The site on demethyldecarbamoylnovobiocin O-methyltransferase, an actinomycete enzyme, posed a problem of mixed chemistry. Its loops carried many aspartates, which are costly to strip of water without offering a charge or hydrogen bond in return, alongside leucines and aromatic rings. A nanobody had to accommodate both kinds of surface. All structures and binding effects described here were computed rather than measured, and may be mistaken.

Target sequence: MHHRPTTALNLTELADWLLEHHGDTVDADRLPAIRSELEQLGARKSPGAVVELGCYQGAMALWMRAVLDATGQRDRHVHVYDSFQGLPERGSRDPELFAAGYLRAEPEQVLDLHARWGRTPPTIHPGWFTDTLPAQLPEKIAFAYLDGDYYDSIHTCLSVCVPRMTPGGTLIVDDYADLEANPQAWNGLPGVKAACEDYFDAPSPLEVISGAGDLAFGRYTAPVAGGGQ

Starting nanobody: QVQLVESGGGMVQPGGSLRLSCAASGFAFSDRSMSWVRRAPGKGPEWVSSIDSDEGGTLYADSVKGRFTISRDNAKNTLYLQMNSLKPEDTALYYCAKTRAKHPGRVKDWGQGTQVTVSS

Computed backbone of the complex, before any changes:
């Protein structure tokens, strides 16, 4: 058995370590926002997996695993998806700033990070979303974190994840910059909001989530009303 | 305590070159993306360039692409900016800063800066 005293993962200690060593991909706004989503998930006892689309080196995946373990959800599966080849070629809605191949990571980094903290690693799905989705996506999703950066990536992820959300499940789109509702939002990836606008009908169902800094989250909640069957 | 100390600025003629250095301490430098930001007289801060922790991912503002090269030495906790083909418009106080890899224009923990002046 045998890892950290299995009864007490100190989420504060993990958060501090992640902010120190993985501050490129997580921050003081993102960690508590995602924690809150997973705590609500546990309180509702919603069925389904947790998925992260665009996991990079696995910092958020580890955070999610740790929160799930700390909230009585040790049996909930986490799945992560990444090309592990960096960003794809940009589309017409995407910025010129980032070159293809930027943000390259290795699956071993995800495994090593979880091993360091004695946590069960996620199921890792290497490959472009067009090759891994929807075939490798769980049939029921309780929480999804979309961090794919570019228009085509986000639109693909929405199209496969939204239909599989369990009732009351939530999905967070990172870098969703609605500057009217959230003037502080970082707006360097405009393809993300464009993909959401093209996928959802007006008015947008996304709740704008802001932070103390430049957090740019869009939150989708799957309908709970089933009515008659 | 985060400390970032820039050096290597000076006066050069148009077309000249300078190499800036930034000595970092007080944080896990090798794990963080880093940026150069500049402030011209009477202007707000302008992002110049960023480099990720792996040394391979580099980003440049359009105004400096092809002329400036960012690099880092993780063993020495040092960030560099090689500036070639300098123009009068490059005259500014140059700062190094911590940043996020996807958010190159949003920087934290700036140094004191080093002055670059390009004039004939």
């Amino acid at each position: 058995m045998h890892h950290r005293p299995t009864t007490a993962l100190n989420l504060t200690e993990l958060a501090d370590w992640l902010l120190e060593h993985h501050g490129d991909t997580v921050d003081a706004d993102r960690l508590p926002a995602i924690r809150s989503e997973l705590e609500q998930l546990g309180a509702r006892k919603s069925p389904g997996a947790v998925v992260e689309l665009g996991c990079y080196q696995g910092a958020m995946a580890l955070w999610m695993r740790a929160v799930l373990d700390a909230t009585g959800q040790r049996d909930r599966h986490v799945h992560v998806y990444d090309s592990f080849q960096g960003l794809p070629e940009r589309g017409s809605r995407d910025p010129e700033l980032f070159a293809a191949g930027y943000l390259r990571a290795e699956p071993e980094q995800v495994l090593d990070l979880h091993a360091r903290w004695g946590r069960t690693p996620p199921t890792i799905h290497p490959g472009w979303f067009t090759d891994t989705l929807p075939a490798q996506l769980p049939e029921k999703i309780a929480f999804a974190y979309l961090d794919g950066d570019y228009y085509d990536s986000i639109h693909t992820c929405l199209s496969v994840c939204v239909p599989r959300m369990t009732p009351g499940g939530t999905l967070i789109v990172d870098d969703y910059a609605d500057l009217e509702a959230n003037p502080q939002a970082w707006n360097g990836l405009p393809g993300v909001k464009a993909a959401c606008e093209d996928y959802f009908d007006a008015p947008s169902p996304l709740e704008v989530i802001s932070g103390a800094g430049d957090l740019a989250f869009g939150r989708y909640t799957a309908p709970v009303a089933g009515g008659g069957q | 305590q985060v400390q970032l100390v820039e050096s290597g600025g000076g006066m050069v003629q148009p077309g000249g070159s300078l190499r800036l250095s930034c000595a970092a301490s007080g944080f896990a430098f090798s794990d963080r993306s880093m940026s150069w930001v500049r402030r011209a007289p009477g202007k707000g801060p302008e992002w110049v360039s960023s480099i990720d922790s792996d040394e391979g991912g580099t980003l440049y503002a359009d105004s400096v692409k092809g002329r400036f090269t960012i690099s880092r030495d993780n063993a020495k906790n040092t960030l560099y900016l090689q500036m070639n083909s300098l123009k009068p418009e490059d005259t500014a106080l140059y700062y190094c800063a911590k940043t996020r890899a996807k958010h190159p224009g949003r920087v934290k923990d700036w140094g004191q800066g080093t002055q670059v002046t390009v004039s004939s």

Residues are numbered sequentially along each chain. In the starting model, the binder's CDR1 loop lay along target residues Glu20 to Asp24, while its Trp47 and Leu59 met a nonpolar patch formed by the target's Leu97, Phe98 and Tyr102. From CDR3, Lys102 made salt bridges to the target's Asp147, Asp149 and Asp175. Each design was built on the best sequence so far, the baseline, and compared with it.

## Design 1: prolines in two loops

A28P+R100P was predicted to impair binding severely. In the baseline, the backbone of CDR1 Ala28 hydrogen-bonded to target Glu20, and CDR3 Arg100 paired with target Asp27. Proline restricts the backbone and lacks both an amide hydrogen and a charge, so either swap could have been costly. The variant could not be placed reliably, leaving its contacts unknown.

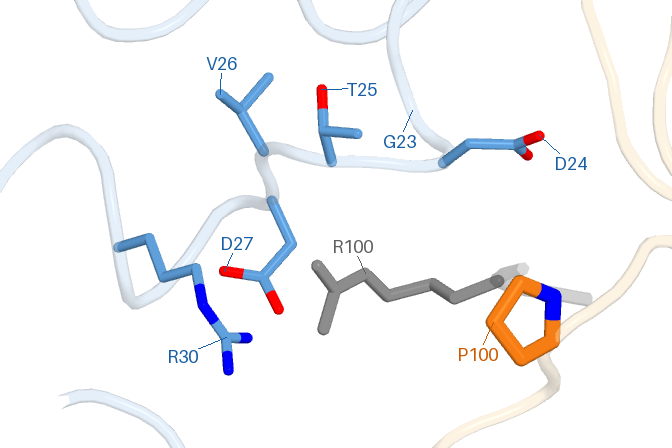
R100P laid onto the earlier pose near target Asp24, Asp27 and Arg30, with the old side chain gray, the new one orange and target residues blue. Dashes in these pictures mark polar contacts in a single prediction; a bond that most other predictions lack is treated as absent in the text.

## Design 2: polar swaps in CDR1

With A28T+D31N+R32H, predicted affinity decreased sharply. Binder Asp31 had hydrogen-bonded to target His21, while binder Arg32 had rested against target Gly23 and formed a salt bridge with Asp24. Histidine is shorter than arginine and mostly neutral, so loss of that bridge was a plausible cause, although no dependable pose emerged to show it.

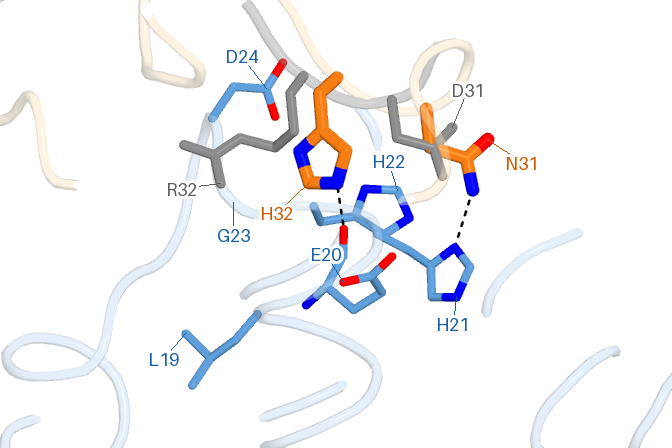
R32H and D31N beside target His21, Gly23 and Asp24.

## Design 3: positions 32 and 52

R32Y+D52S was predicted to diminish binding greatly. Tyrosine could not supply the positive charge that Arg32 had offered target Asp24, and serine replaced a CDR2 aspartate that only grazed target Tyr102. The first swap gave up the more substantial contact, but with the new pose uncertain, neither could be singled out.

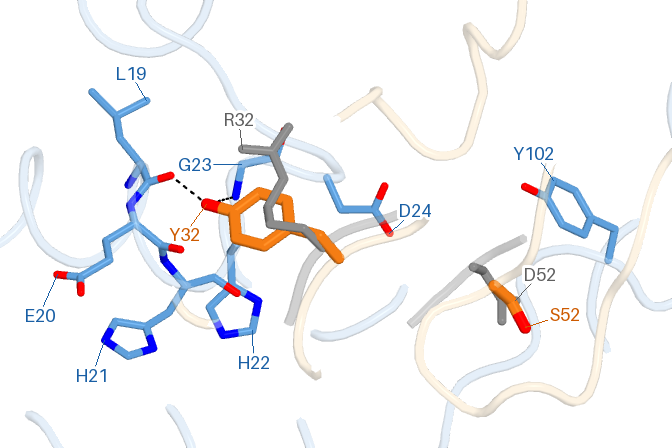
R32Y and D52S with target Gly23, Asp24 and Tyr102.

## Design 4: positions 32 and 101

The modelled interface deteriorated badly with R32Y+A101E. CDR3 Ala101 had sat against target Asp24, its backbone hydrogen-bonded to target Tyr102. The swaps removed a positive charge near Asp24 and added a negative one, so repulsion may explain why no convincing pose was found.

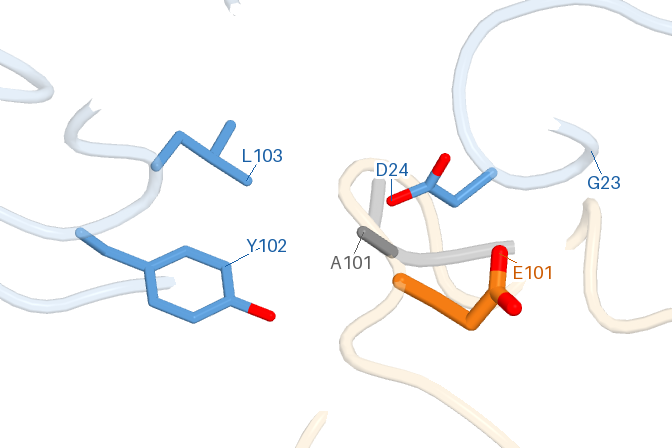
A101E near target Asp24, Tyr102 and Leu103.

## Design 5: positions 31 and 100

Predicted affinity decreased with D31N+R100Y. Both swaps neutralized binder side chains, one facing target His21 and the other paired with target Asp27. Tyrosine also brought a bulky ring to a position that lay against target Asp24. Without a trustworthy pose, the effects of charge and shape remained unresolved.

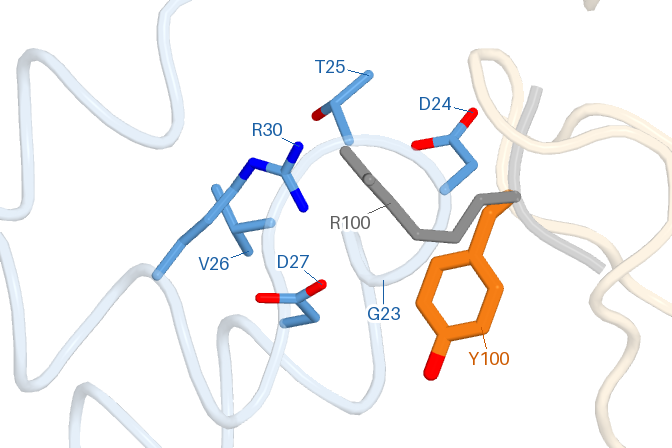
R100Y beside target Asp24, Asp27 and Arg30.

## Design 6: positions 28, 31 and 32

A28P+D31N+R32Y was predicted to impair binding heavily. It altered the binder's partners for target Glu20, His21 and Asp24 all at once, and the model settled on no clear placement. Like the earlier swaps of Arg32, it suggested that this stretch of CDR1 helped to anchor the nanobody.

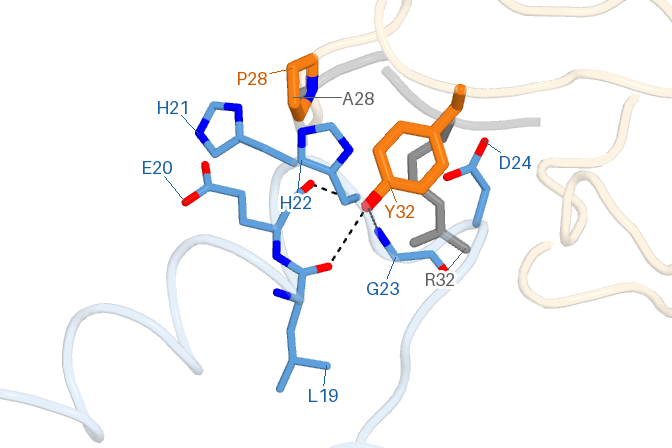
R32Y and A28P along the target segment from Leu19 to Asp24.

## Design 7: positions 27 and 52

F27Y+D52L was predicted to boost binding greatly, and became the baseline. Where Asp52 had only brushed target Tyr102, Leu52 packed against it. In CDR1, residue 27 made marginal contact with target Glu20 both before and after. The contacts therefore pointed to leucine, which can cover an aromatic ring without burying a charge, although the swaps were not tested separately.

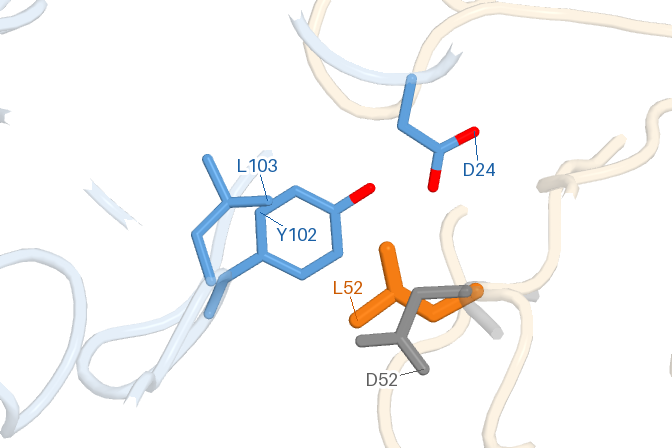
D52L with target Asp24, Tyr102 and Leu103.

## Design 8: positions 56, 57 and 108

The modelled interface improved with G56R+G57D+K108Y, and all three swaps were carried forward. In CDR2, Asp57 lay against target Tyr102, which glycine had scarcely reached, while Arg56 found no lasting partner. CDR3 Tyr108 made a glancing contact with target Asp214 that lysine had lacked. Fuller coverage of Tyr102 was a reasonable but unproven explanation.

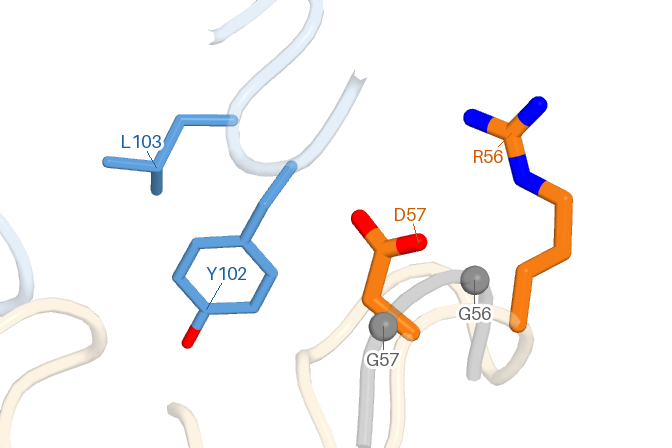
G57D and G56R shown with target Tyr102 and Leu103.

## Design 9: positions 32, 33 and 103

R32W+S33T+H103R left predicted affinity essentially unchanged, so the baseline stayed. Binder Trp32 gave up the salt bridge to target Asp24 but packed against Gly23 and Asp24 and hydrogen-bonded to the Glu20 backbone. Binder Thr33 kept serine's hydrogen bonds to Asp24 and added packing.

In CDR3, Arg103 exchanged histidine's hydrogen bond to target Asp175 for salt bridges to Asp27 and Asp214, staying against Trp186 but approaching the target's positive Arg30. Gains and losses apparently cancelled.

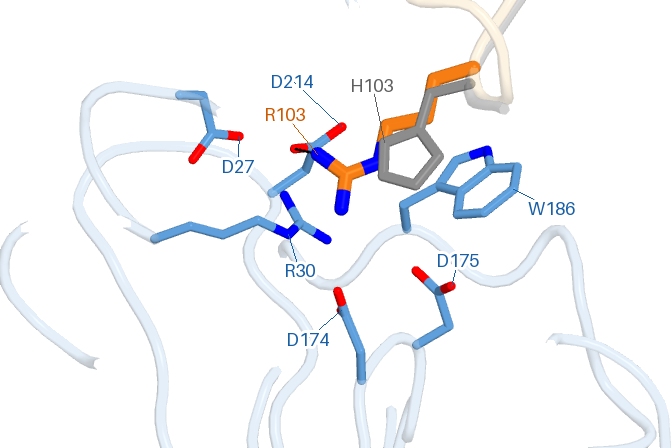
H103R among target Asp27, Arg30, Asp175, Trp186 and Asp214.

## Design 10: positions 32 and 103

R32W+H103R was predicted to diminish binding. It differed from the previous design only in retaining binder Ser33, so threonine was the better residue in this background. Here Trp32 no longer packed against target Asp24, and Arg103 paired with target Asp175 and Asp214. Threonine's extra methyl group may have helped to keep Asp24 covered once its arginine partner was gone.

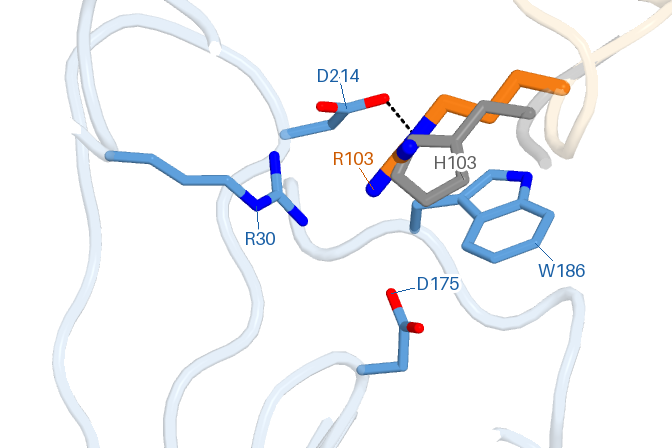
H103R with target Arg30, Asp175, Trp186 and Asp214.

## Design 11: a proline and two acids

With Y27P+R32E+R100D, the modelled interface deteriorated drastically. Binder Glu32 lost the salt bridge to target Asp24, and binder Asp100 faced target Asp27 with a like charge. Pro27 made no consistent contact. The nanobody shifted, losing its hydrogen bonds to target Glu20 and His21. Reversing two charges against an acidic loop was the likeliest cause, though proline may also have distorted CDR1.

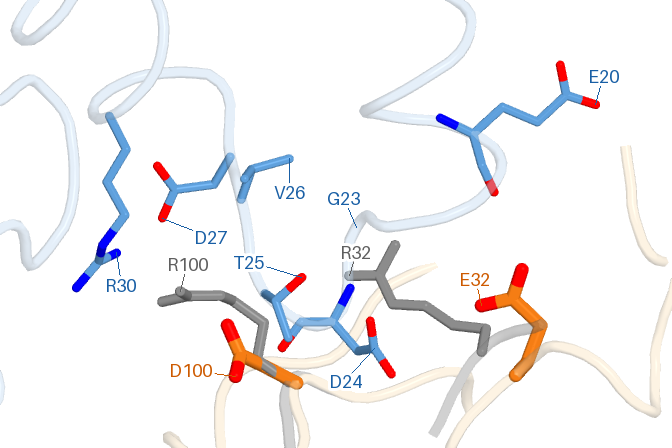
R100D and R32E near target Glu20, Asp24, Asp27 and Arg30.

## Design 12: neighbouring asparagines

Predicted affinity decreased steeply with D31N+R32N. Binder Asn31 still touched target His21 but no longer hydrogen-bonded to it, and the short, neutral Asn32 hardly reached target Gly23 or Asp24. A new hydrogen bond from binder Tyr108 to target Asp214 did not compensate. Polarity alone seemed insufficient in CDR1.

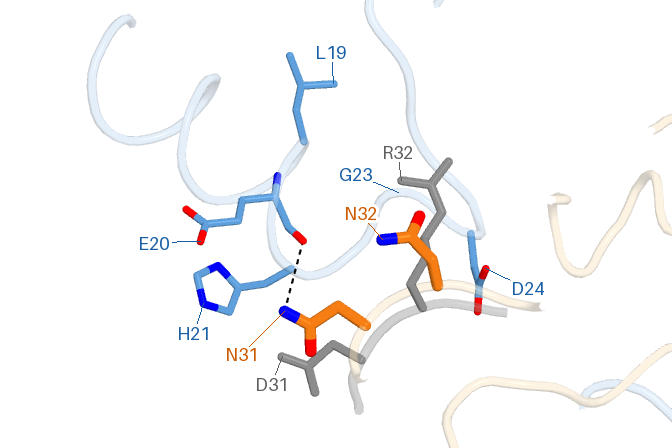
D31N and R32N beside target His21, Gly23 and Asp24.

## Design 13: neighbouring lysines

R32K+S33K was predicted to impair binding severely, despite adding positive charge near an acid. No reliable pose was obtained. Lysine lacks arginine's flat, multiply hydrogen-bonding head, and at position 33 it may have been too long for the space where serine had bonded to target Asp24.

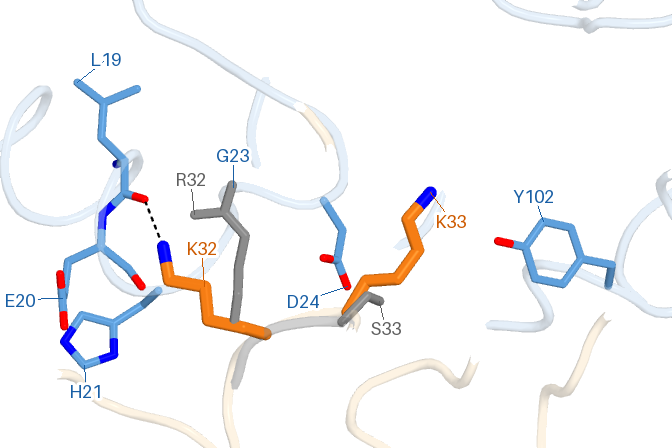
R32K and S33K with target Gly23, Asp24 and Tyr102.

## Design 14: swaps in all three loops

D31I+L59Y+R100G brought a large decrease in predicted affinity. Isoleucine could not reproduce the side-chain hydrogen bond to target His21, tyrosine enlarged a leucine fitted against the nonpolar patch, and glycine removed the charge facing target Asp27 while probably loosening CDR3. The pose was too uncertain to distinguish these explanations.

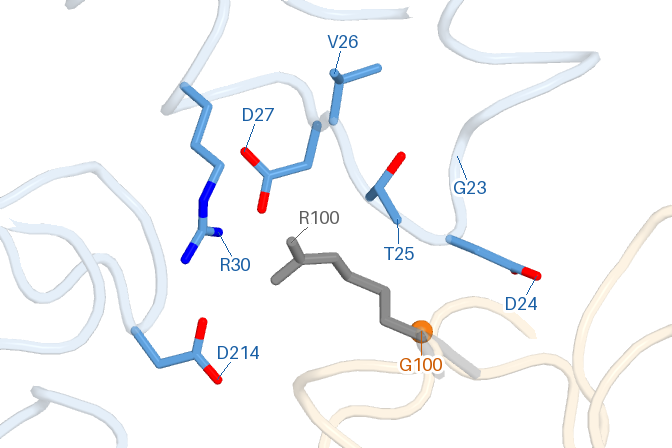
R100G near target Asp24, Asp27, Arg30 and Asp214.

## Design 15: positions 100 and 103

R100P+H103R was predicted to improve binding, and became the baseline. Binder Pro100 stayed against target Asp24, shedding both the salt bridge to Asp27 and a like charge near Arg30. Binder Arg103 took over Asp27, also paired with Asp214 and remained against Trp186, though it lost the Asp175 hydrogen bond and itself lay near Arg30. Binder Arg32 gained a hydrogen bond to the target's Gly23 backbone.

Each swap had appeared earlier, with other partners, in designs that were not kept. Together they plausibly complemented one another, with arginine replacing the charge that proline removed while CDR1 kept its contacts.

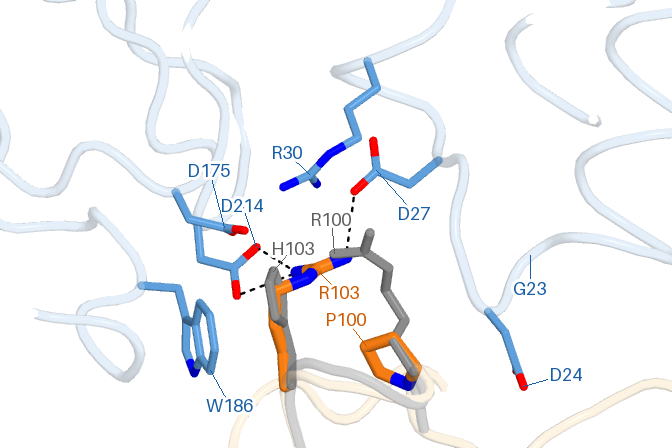
R100P and H103R with target Asp24, Asp27, Arg30, Trp186 and Asp214.

## The resulting nanobody

Design 15 was the best overall, carrying F27Y+D52L+G56R+G57D+R100P+H103R+K108Y. Its interface was confidently modelled, and its predicted affinity was far above that of the start.

Final sequence: QVQLVESGGGMVQPGGSLRLSCAASGYAFSDRSMSWVRRAPGKGPEWVSSILSDERDTLYADSVKGRFTISRDNAKNTLYLQMNSLKPEDTALYYCAKTPAKRPGRVYDWGQGTQVTVSS

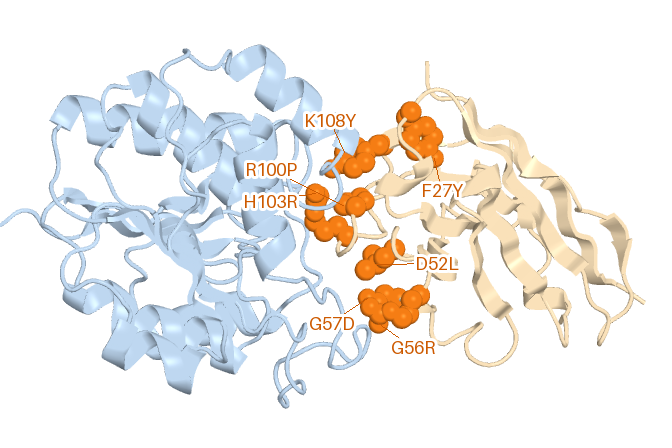
The whole final complex, with the target pale blue, the binder pale orange and side chains that differ from the start as orange spheres.

## What the target wanted

The predictions favored positive side chains placed to reach particular target aspartates: Arg32 for Asp24, Arg103 (alongside Pro100) for Asp27 and Asp214, and Lys102, which was never varied, for Asp147, Asp149 and Asp175. They also favored keeping binder Asp31 opposite target His21 and a small hydroxyl residue at position 33. Around target Tyr102 they favored close packing, supplied by binder Leu52, Asp57 and Leu59.

They disfavored designs with acids at binder positions 32, 100 or 101, lysines at 32 and 33, or prolines in CDR1. Replacing Arg32 was tolerated only in the design that combined Trp32 with Thr33 and Arg103. Because the swaps came in groups, these preferences applied most securely to the combinations modelled.